# Nanobody mutations against a Mesotoga coil containing protein

Target, the coil containing protein from Mesotoga: MIIVSKEELLAFKKLDLLYQMNLLQEQSVRLERKYDCSLEEFRSLVTDSDENYEMWDDLIEWEACNSALLEVRSMLERINAEDIEVR

Starting nanobody (VHH): EVQLVESGGGLVQPGGSLTLSCAASGFTFSNYGMAWYRQAPGKKRELVAGVLDSGRLKYMDSVKGRFTISRDNAKNSVYLQMNSLRAEDTAVYYCAAKTASPYGKPIEYWGQGTLVTVSS

This is the structural model for those sequences.
């Protein structure tokens, strides 16, 4: 039997969220390096470019990554503000 | 279980119309970018049209003004209205859904495809 405190459980959840954030940030950085631009710039680039399914696929990935990053950051903010329930 | 099921393909004469449908299940549809791709024999797969969860649209140049993509989040479905069809539109059409993964690899799902043949 392993016994953990409330503080240890919150620390584990925070570490999990930081790990998720790191993975999502690595995805974003890969795309920034691939196209040498920001997401905002890339949105315009995809709209103005010729047919390139690779760029459309990457835009889908990048937009979803950005949305996931916002959600993870929101959850981390709630943990830091102790706006969570632990049972 | 994740499923993407395409329908609406078939044989049609040049100048004709078809509506492709893609019904999705097993994931939160509204969070995914949806797109139609096509692949003719011996050719590379190419994007035909896409619609993001935000509503942002993209069409390949050769289909602009002829094809319309739309999504219905209440029915978990995406559609491709194809008008003024040409022989060069002959291909297997695939529905795809894509979003980021918390494990660093994108989550993408593909349908099995539906054949569209445009021939006189």
């Amino acid at each position: 039997m392993i016994i953990v405190s409330k503080e240890e459980l919150l620390a584990f959840k925070k570490l999990d969220l930081l790990y998720q954030m790191n993975l999502l940030q690595e995805q974003s950085v890969r795309l920034e390096r691939k196209y040498d631009c920001s997401l905002e710039e890339f949105r315009s680039l995809v709209t103005d470019s010729d047919e390139n399914y690779e760029m459309w696929d990457d835009l889908i990935e990048w937009e979803a990554c950005n949305s996931a990053l916002l959600e993870v950051r929101s959850m981390l903010e709630r943990i830091n503000a102790e706006d969570i329930e632990v049972r | 279980e994740v499923q993407l099921v395409e329908s609406g393909g078939g044989l049609v004469q040049p100048g004709g119309s078809l509506t492709l449908s893609c019904a999705a299940s097993g994931f939160t549809f509204s969070n995914y970018g949806m797109a139609w791709y096509r692949q003719a024999p011996g050719k590379k797969r190419e994007l035909v049209a896409g619609v993001l969860d935000s509503g942002r649209l993209k069409y390949m140049d050769s289909v602009k003004g002829r094809f319309t993509i739309s999504r219905d989040n209440a029915k978990n479905s995406v559609y491709l209205q194809m008008n003024s069809l040409r022989a060069e539109d002959t291909a297997v059409y695939y529905c795809a859904a894509k979003t980021a993964s918390p494990y660093g690899k994108p989550i993408e799902y593909w349908g099995q495809g539906t054949l569209v043949t445009v021939s006189s």

The site on the target is mostly helical. It includes D16, Y19, Q20, L23, L24 and Q27 from one stretch of helix, further helical residues from R43 to T47 and from Y53 to A68, and the loop from S49 to N52.

All structures and binding changes here are computational predictions, and none has been measured. Each candidate is made from and compared with the working design, the best so far. At first this is the starting nanobody, which has no reliably predicted position on the target.

## S101E

Problem: Classify S101E, in the binder's CDR3, as affinity-enhancing, affinity-reducing or neutral in the prediction.

Solution: Predicted to be neutral. A small hydroxyl side chain becomes a longer, negatively charged one. Neither version is placed reliably on the target, so no contacts can be assigned, and the working design keeps S101.

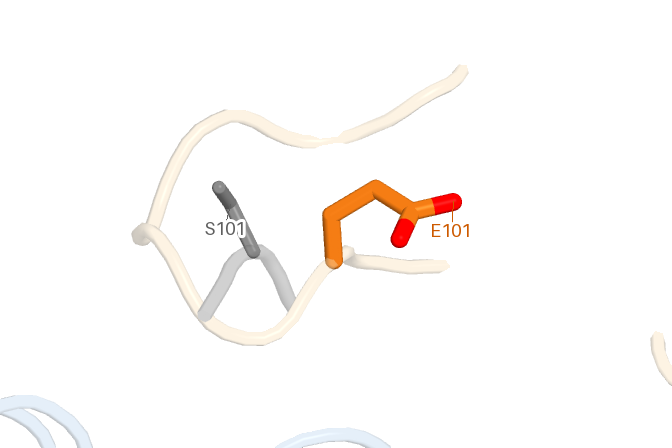
S101E is shown with the old side chain gray and the new one orange; target residues, blue in the close-ups, are too distant to be drawn here. Dashes in these pictures mark polar contacts in a single prediction; the discussion ignores those that don't recur across predictions.

## T99L

Problem: How does T99L, in CDR3, rate as a change to predicted binding?

Solution: Most likely harmful. Leucine removes threonine's hydroxyl group and adds hydrophobic bulk. With the binding geometry uncertain before and after, contacts cannot explain the predicted loss. T99 stays.

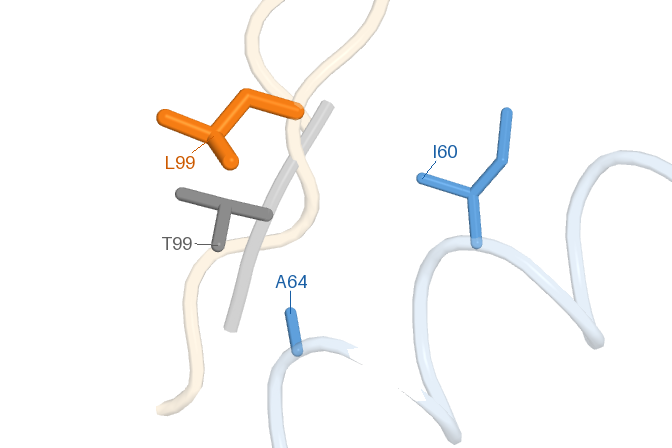
T99L is shown with target residues I60 and A64.

## Y103F

Problem: Is Y103F, in CDR3, a predicted improvement over the working design?

Solution: No, it is predicted to be on par. Phenylalanine keeps the aromatic ring and drops the hydroxyl. Since neither design docks convincingly, the tie says little about what that hydroxyl could do in a settled interface. Y103 is retained.

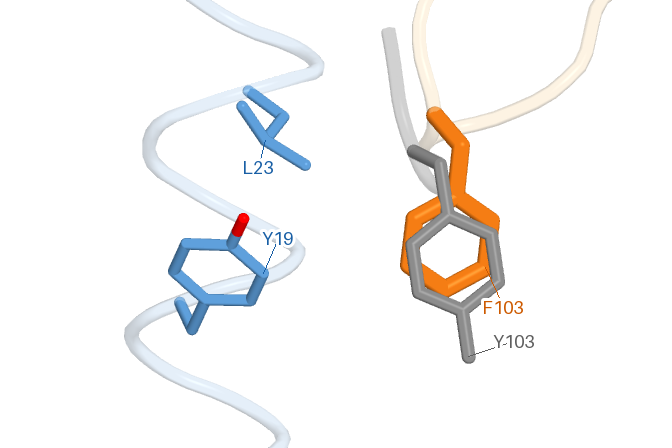
Y103F is shown with target residues Y19 and L23.

## G50V

Problem: Is G50V, in CDR2, expected to help, hurt or be neutral?

Solution: It is expected to hurt. Valine adds a branched hydrophobic side chain where there was none and restricts the backbone. There is no dependable model of either complex to show which matters, and G50 stays.

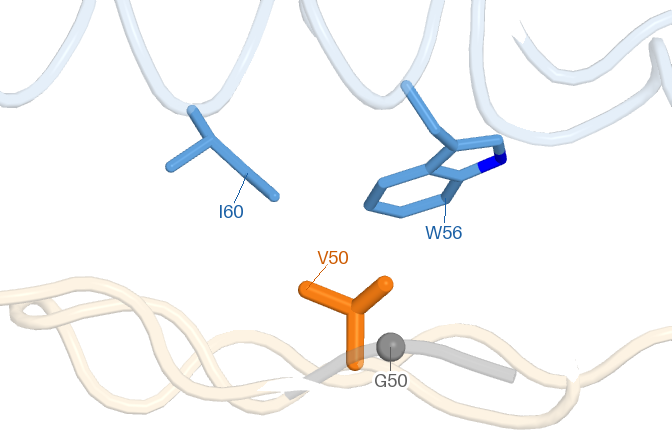
G50V is shown with target residues W56 and I60.

## A100P

Problem: Gain, loss or no change in computed binding from A100P, in CDR3?

Solution: A computed loss. Proline constrains the backbone and removes its amide hydrogen, which may disfavor a useful loop shape. This is an inference from chemistry alone, as both placements are uncertain. The working design keeps A100.

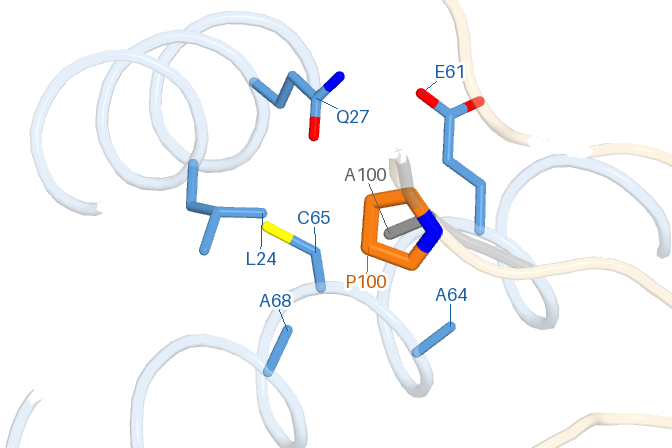
A100P is shown with target residues L24, Q27, E61, A64, C65 and A68.

## G50F

Problem: Does G50F, in CDR2, weaken predicted binding?

Solution: No, predicted binding looks unaffected. Phenylalanine is larger than valine, so bulk alone is unlikely to account for the G50V result. The complex remains unresolved with either residue, and the mutation is not carried forward.

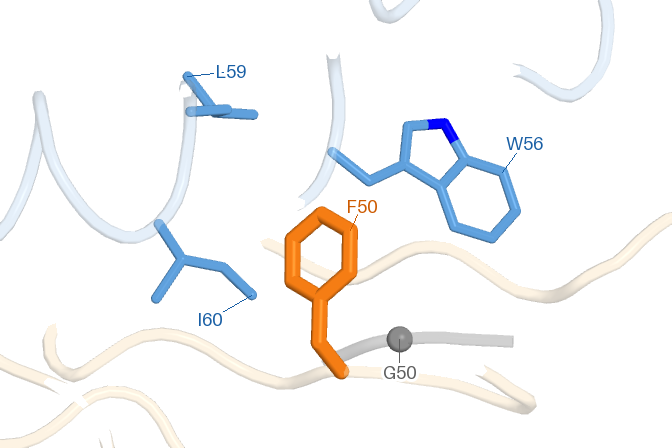
G50F is shown with target residues W56, L59 and I60.

## G50T

Problem: Classify the modelled effect of G50T, in CDR2: affinity-enhancing, affinity-reducing or neutral?

Solution: Affinity-reducing in the model. Threonine and valine both branch at the beta carbon, next to the backbone, whereas the tolerated phenylalanine does not. That shape may suit this position poorly, though there are no trustworthy contacts to check the idea against. G50 stays.

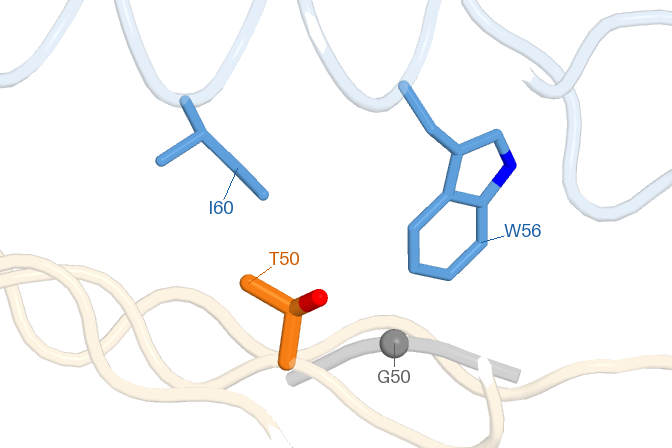
G50T is shown with target residues W56 and I60.

## K105I

Problem: Rate K105I, in CDR3, as a change to predicted binding.

Solution: Most likely beneficial, by a large predicted margin. The nanobody now takes up a well-defined position on the target, yet its I105 makes no consistent contact there, so direct contacts do not explain the gain. Replacing a flexible, positive lysine with a hydrophobic isoleucine may favor a CDR3 shape that fits the site. This candidate becomes the working design.

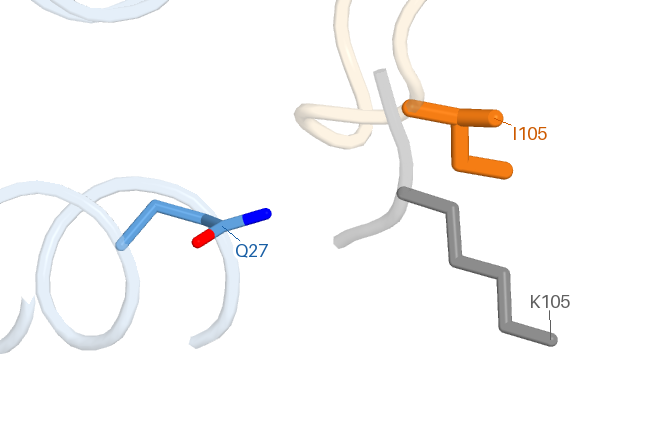
K105I is shown with target residue Q27.

## R56E

Problem: Is R56E, in CDR2, expected to improve on the working design?

Solution: No, it is predicted to be a large step backward. The binder's R56 lies against target R43, bringing positive charges close together. Glutamate might seem a natural partner for R43, but the candidate loses its defined placement. Opposite charge alone is apparently not enough here, and the contacts do not show why. R56E is set aside.

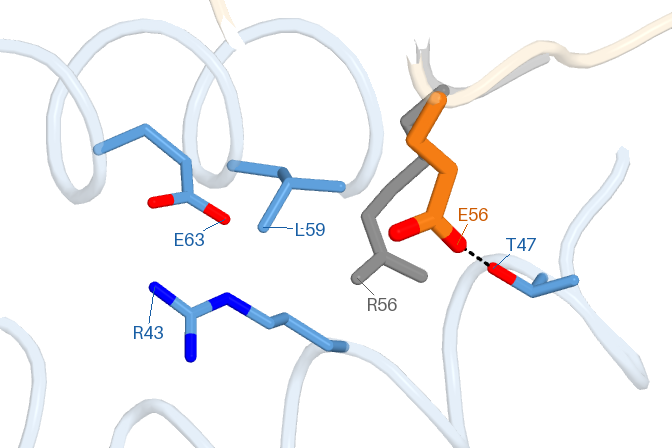
R56E is shown with target residues R43, T47, L59 and E63.

## Y103H

Problem: Does Y103H, in CDR3, help, hurt or leave modelled binding as it is?

Solution: It hurts modelled binding greatly. In the working design, Y103 hydrogen-bonds to target D16 and rests against target Y19, Q20 and L23. With histidine, no reliable complex emerges. Its smaller, more polar ring probably cannot both cover that helical surface and reach D16. Y103 stays.

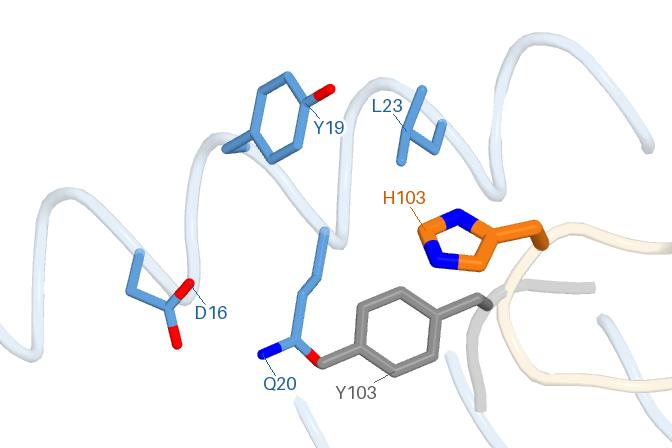
Y103H is shown with target residues D16, Y19, Q20 and L23.

## K98M

Problem: Is a gain, a loss or no change predicted from K98M, in CDR3?

Solution: A large predicted loss. The binder's K98 forms a salt bridge with target D57 and lies along both that residue and target I60. Methionine offers a long chain without the charge, and the docking becomes uncertain. This suggests that the salt bridge matters and hydrophobic contact cannot replace it. K98 is kept.

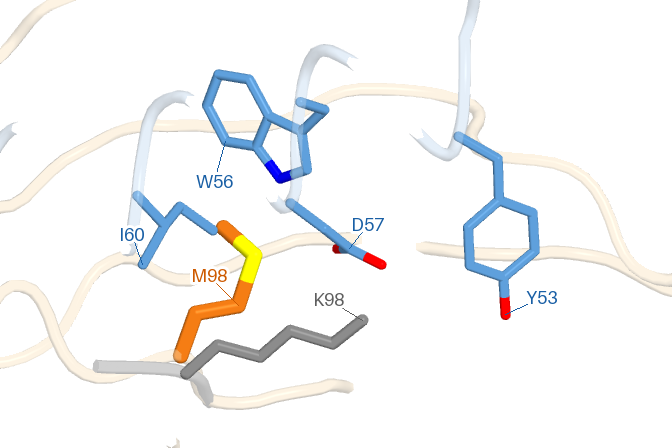
K98M, laid onto the earlier design's pose, is shown with target residues Y53, W56, D57 and I60.

## Y103P

Problem: Does Y103P, in CDR3, weaken computed binding?

Solution: Yes, computed binding is far weaker. Proline has neither the hydroxyl that bonds to target D16 nor the aromatic ring that meets target Y19, Q20 and L23, and the nanobody no longer settles in a clear position. Backbone strain may contribute, but histidine also fares badly, so losing tyrosine's contacts is the simpler shared explanation. Y103 remains.

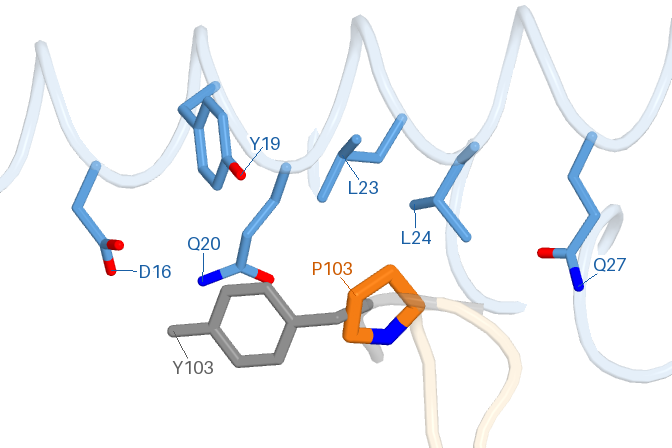
Y103P is shown with target residues D16, Y19, Q20, L23, L24 and Q27.

## G104T

Problem: Is G104T, in CDR3, predicted to be affinity-enhancing, affinity-reducing or neutral?

Solution: Strongly affinity-reducing, according to the prediction. The binder's G104 only grazes target L24, Q27, E61 and C65, and the threonine candidate cannot be placed with confidence. One possibility is that a hydroxyl is costly to bury against this partly hydrophobic surface, but the contacts do not establish a cause. The working design is unchanged.

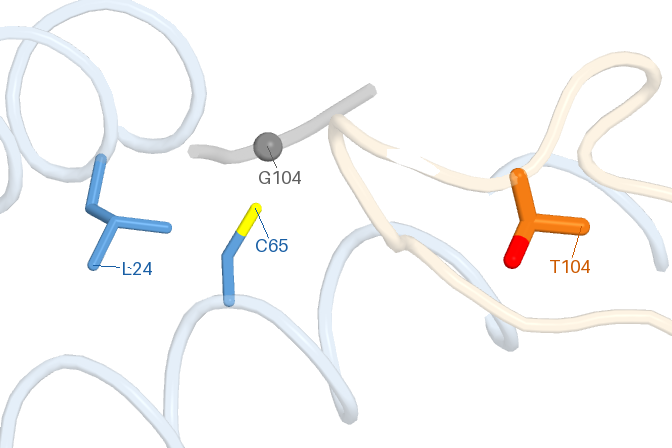
G104T, laid onto the earlier design's pose, is shown with target residues L24 and C65.

## R56L

Problem: How does R56L, in CDR2, rate as a change to modelled binding?

Solution: Most likely beneficial, with a clear modelled gain. Arginine holds a positive charge beside target R43, while leucine keeps contact with R43 and also fits against target T47 and L59. Elsewhere, binder L52 now meets target E63, binder P102 meets target Q20, and binder Y103 gains a hydrogen bond to Q20.

Relief of charge repulsion may help, but glutamate also removes the positive charge and does far worse. The likelier lesson is that this spot suits a hydrophobic side chain. R56L joins K105I in the working design.

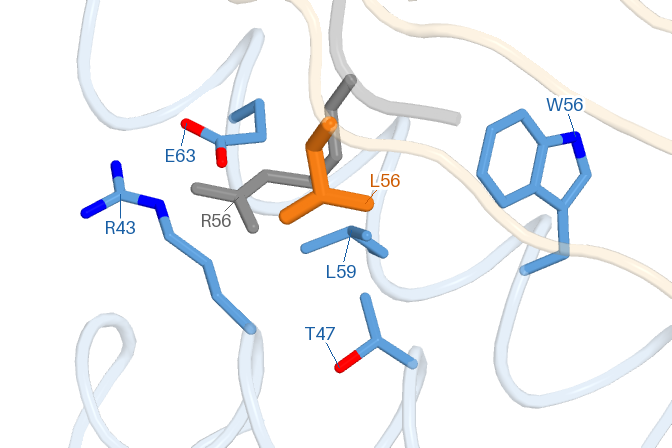
R56L is shown with target residues R43, T47, W56, L59 and E63.

## P102G

Problem: Is P102G, in CDR3, a computed improvement over the working design?

Solution: No, the two are computed to be about level. The binder's P102 sits against target Q20, whereas glycine only brushes target Q20, L24 and A68. The hydrogen bond from binder Y103 to Q20 is also lost. These contacts with Q20 therefore seem dispensable, or their loss is offset in some way. P102 stays.

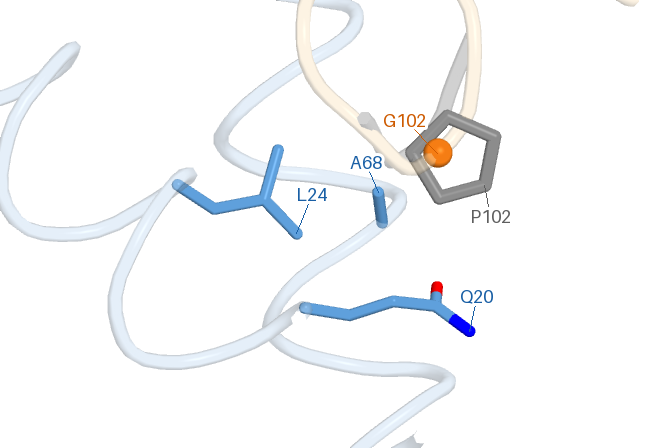
P102G is shown with target residues Q20, L24 and A68.

## G104V

Problem: Is G104V, in CDR3, predicted to help, hurt or be neutral?

Solution: It is predicted to help. In the current working design, G104 makes only glancing contact with target Q27. Valine nestles against target L23, L24 and Q27, and binder Y103 gains close contact with target D16.

Valine resembles threonine in shape but has a methyl in place of the hydroxyl, which plausibly suits the target's leucines better. The comparison is imperfect, because the G104T candidate lacks R56L. G104V is carried forward.

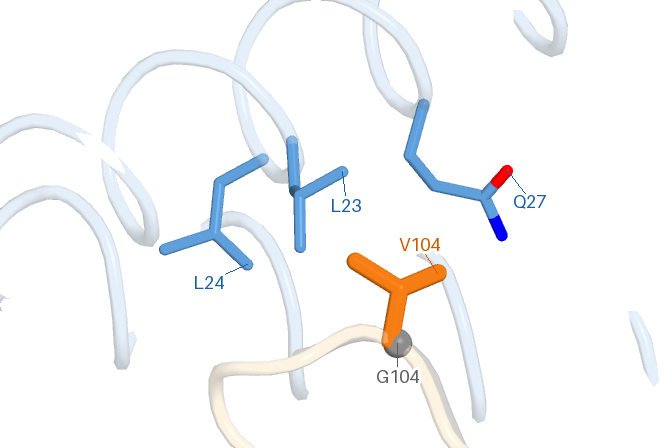
G104V is shown with target residues L23, L24 and Q27.

## K105I+R56L+G104V

The best design overall carries K105I+R56L+G104V. It ranks far above the starting nanobody, and its interface is predicted with confidence.

Final sequence: EVQLVESGGGLVQPGGSLTLSCAASGFTFSNYGMAWYRQAPGKKRELVAGVLDSGLLKYMDSVKGRFTISRDNAKNSVYLQMNSLRAEDTAVYYCAAKTASPYVIPIEYWGQGTLVTVSS

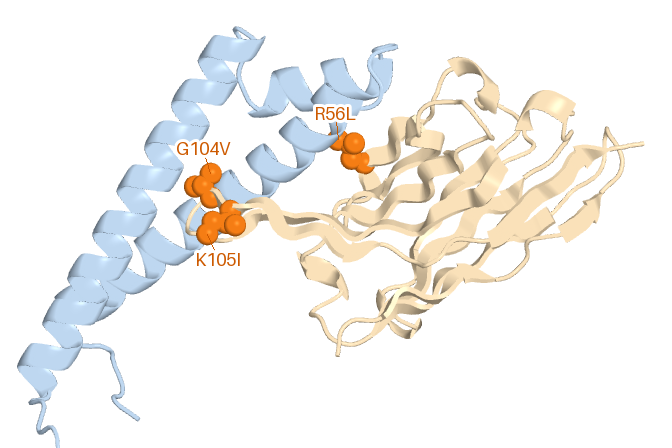
The whole final complex is shown with the target pale blue, the binder pale orange and the side chains changed by K105I+R56L+G104V as orange spheres.

## What this target wants from a binder

In CDR3, the predictions favor a positive side chain at 98, where lysine pairs with target D57, and tyrosine at 103, which hydrogen-bonds to target D16 and Q20 while covering Y19 and L23. They favor a compact hydrophobic residue at 104, against target L23, L24 and Q27. Isoleucine is strongly preferred to lysine at 105, apparently for an indirect reason. In CDR2, they favor leucine at 56, against target R43, T47 and L59.

The rest of the modelled interface is untested by mutation. Binder A35, L47, L52 and K58 gather around target W56, and the binder's framework Y37 meets target Y53. Binder K58 also hydrogen-bonds to the target backbone at V46, S49 and E51, while binder D61 sits near the like-charged target D50.

The predictions argue against methionine at binder position 98, histidine or proline at 103, threonine at 104 and glutamate at 56. In the poorly placed starting design, they also disfavor T99L, A100P and valine or threonine at 50. Overall, they favor keeping the salt bridge and the tyrosine while adding modest hydrophobic side chains where the target's helices present leucines.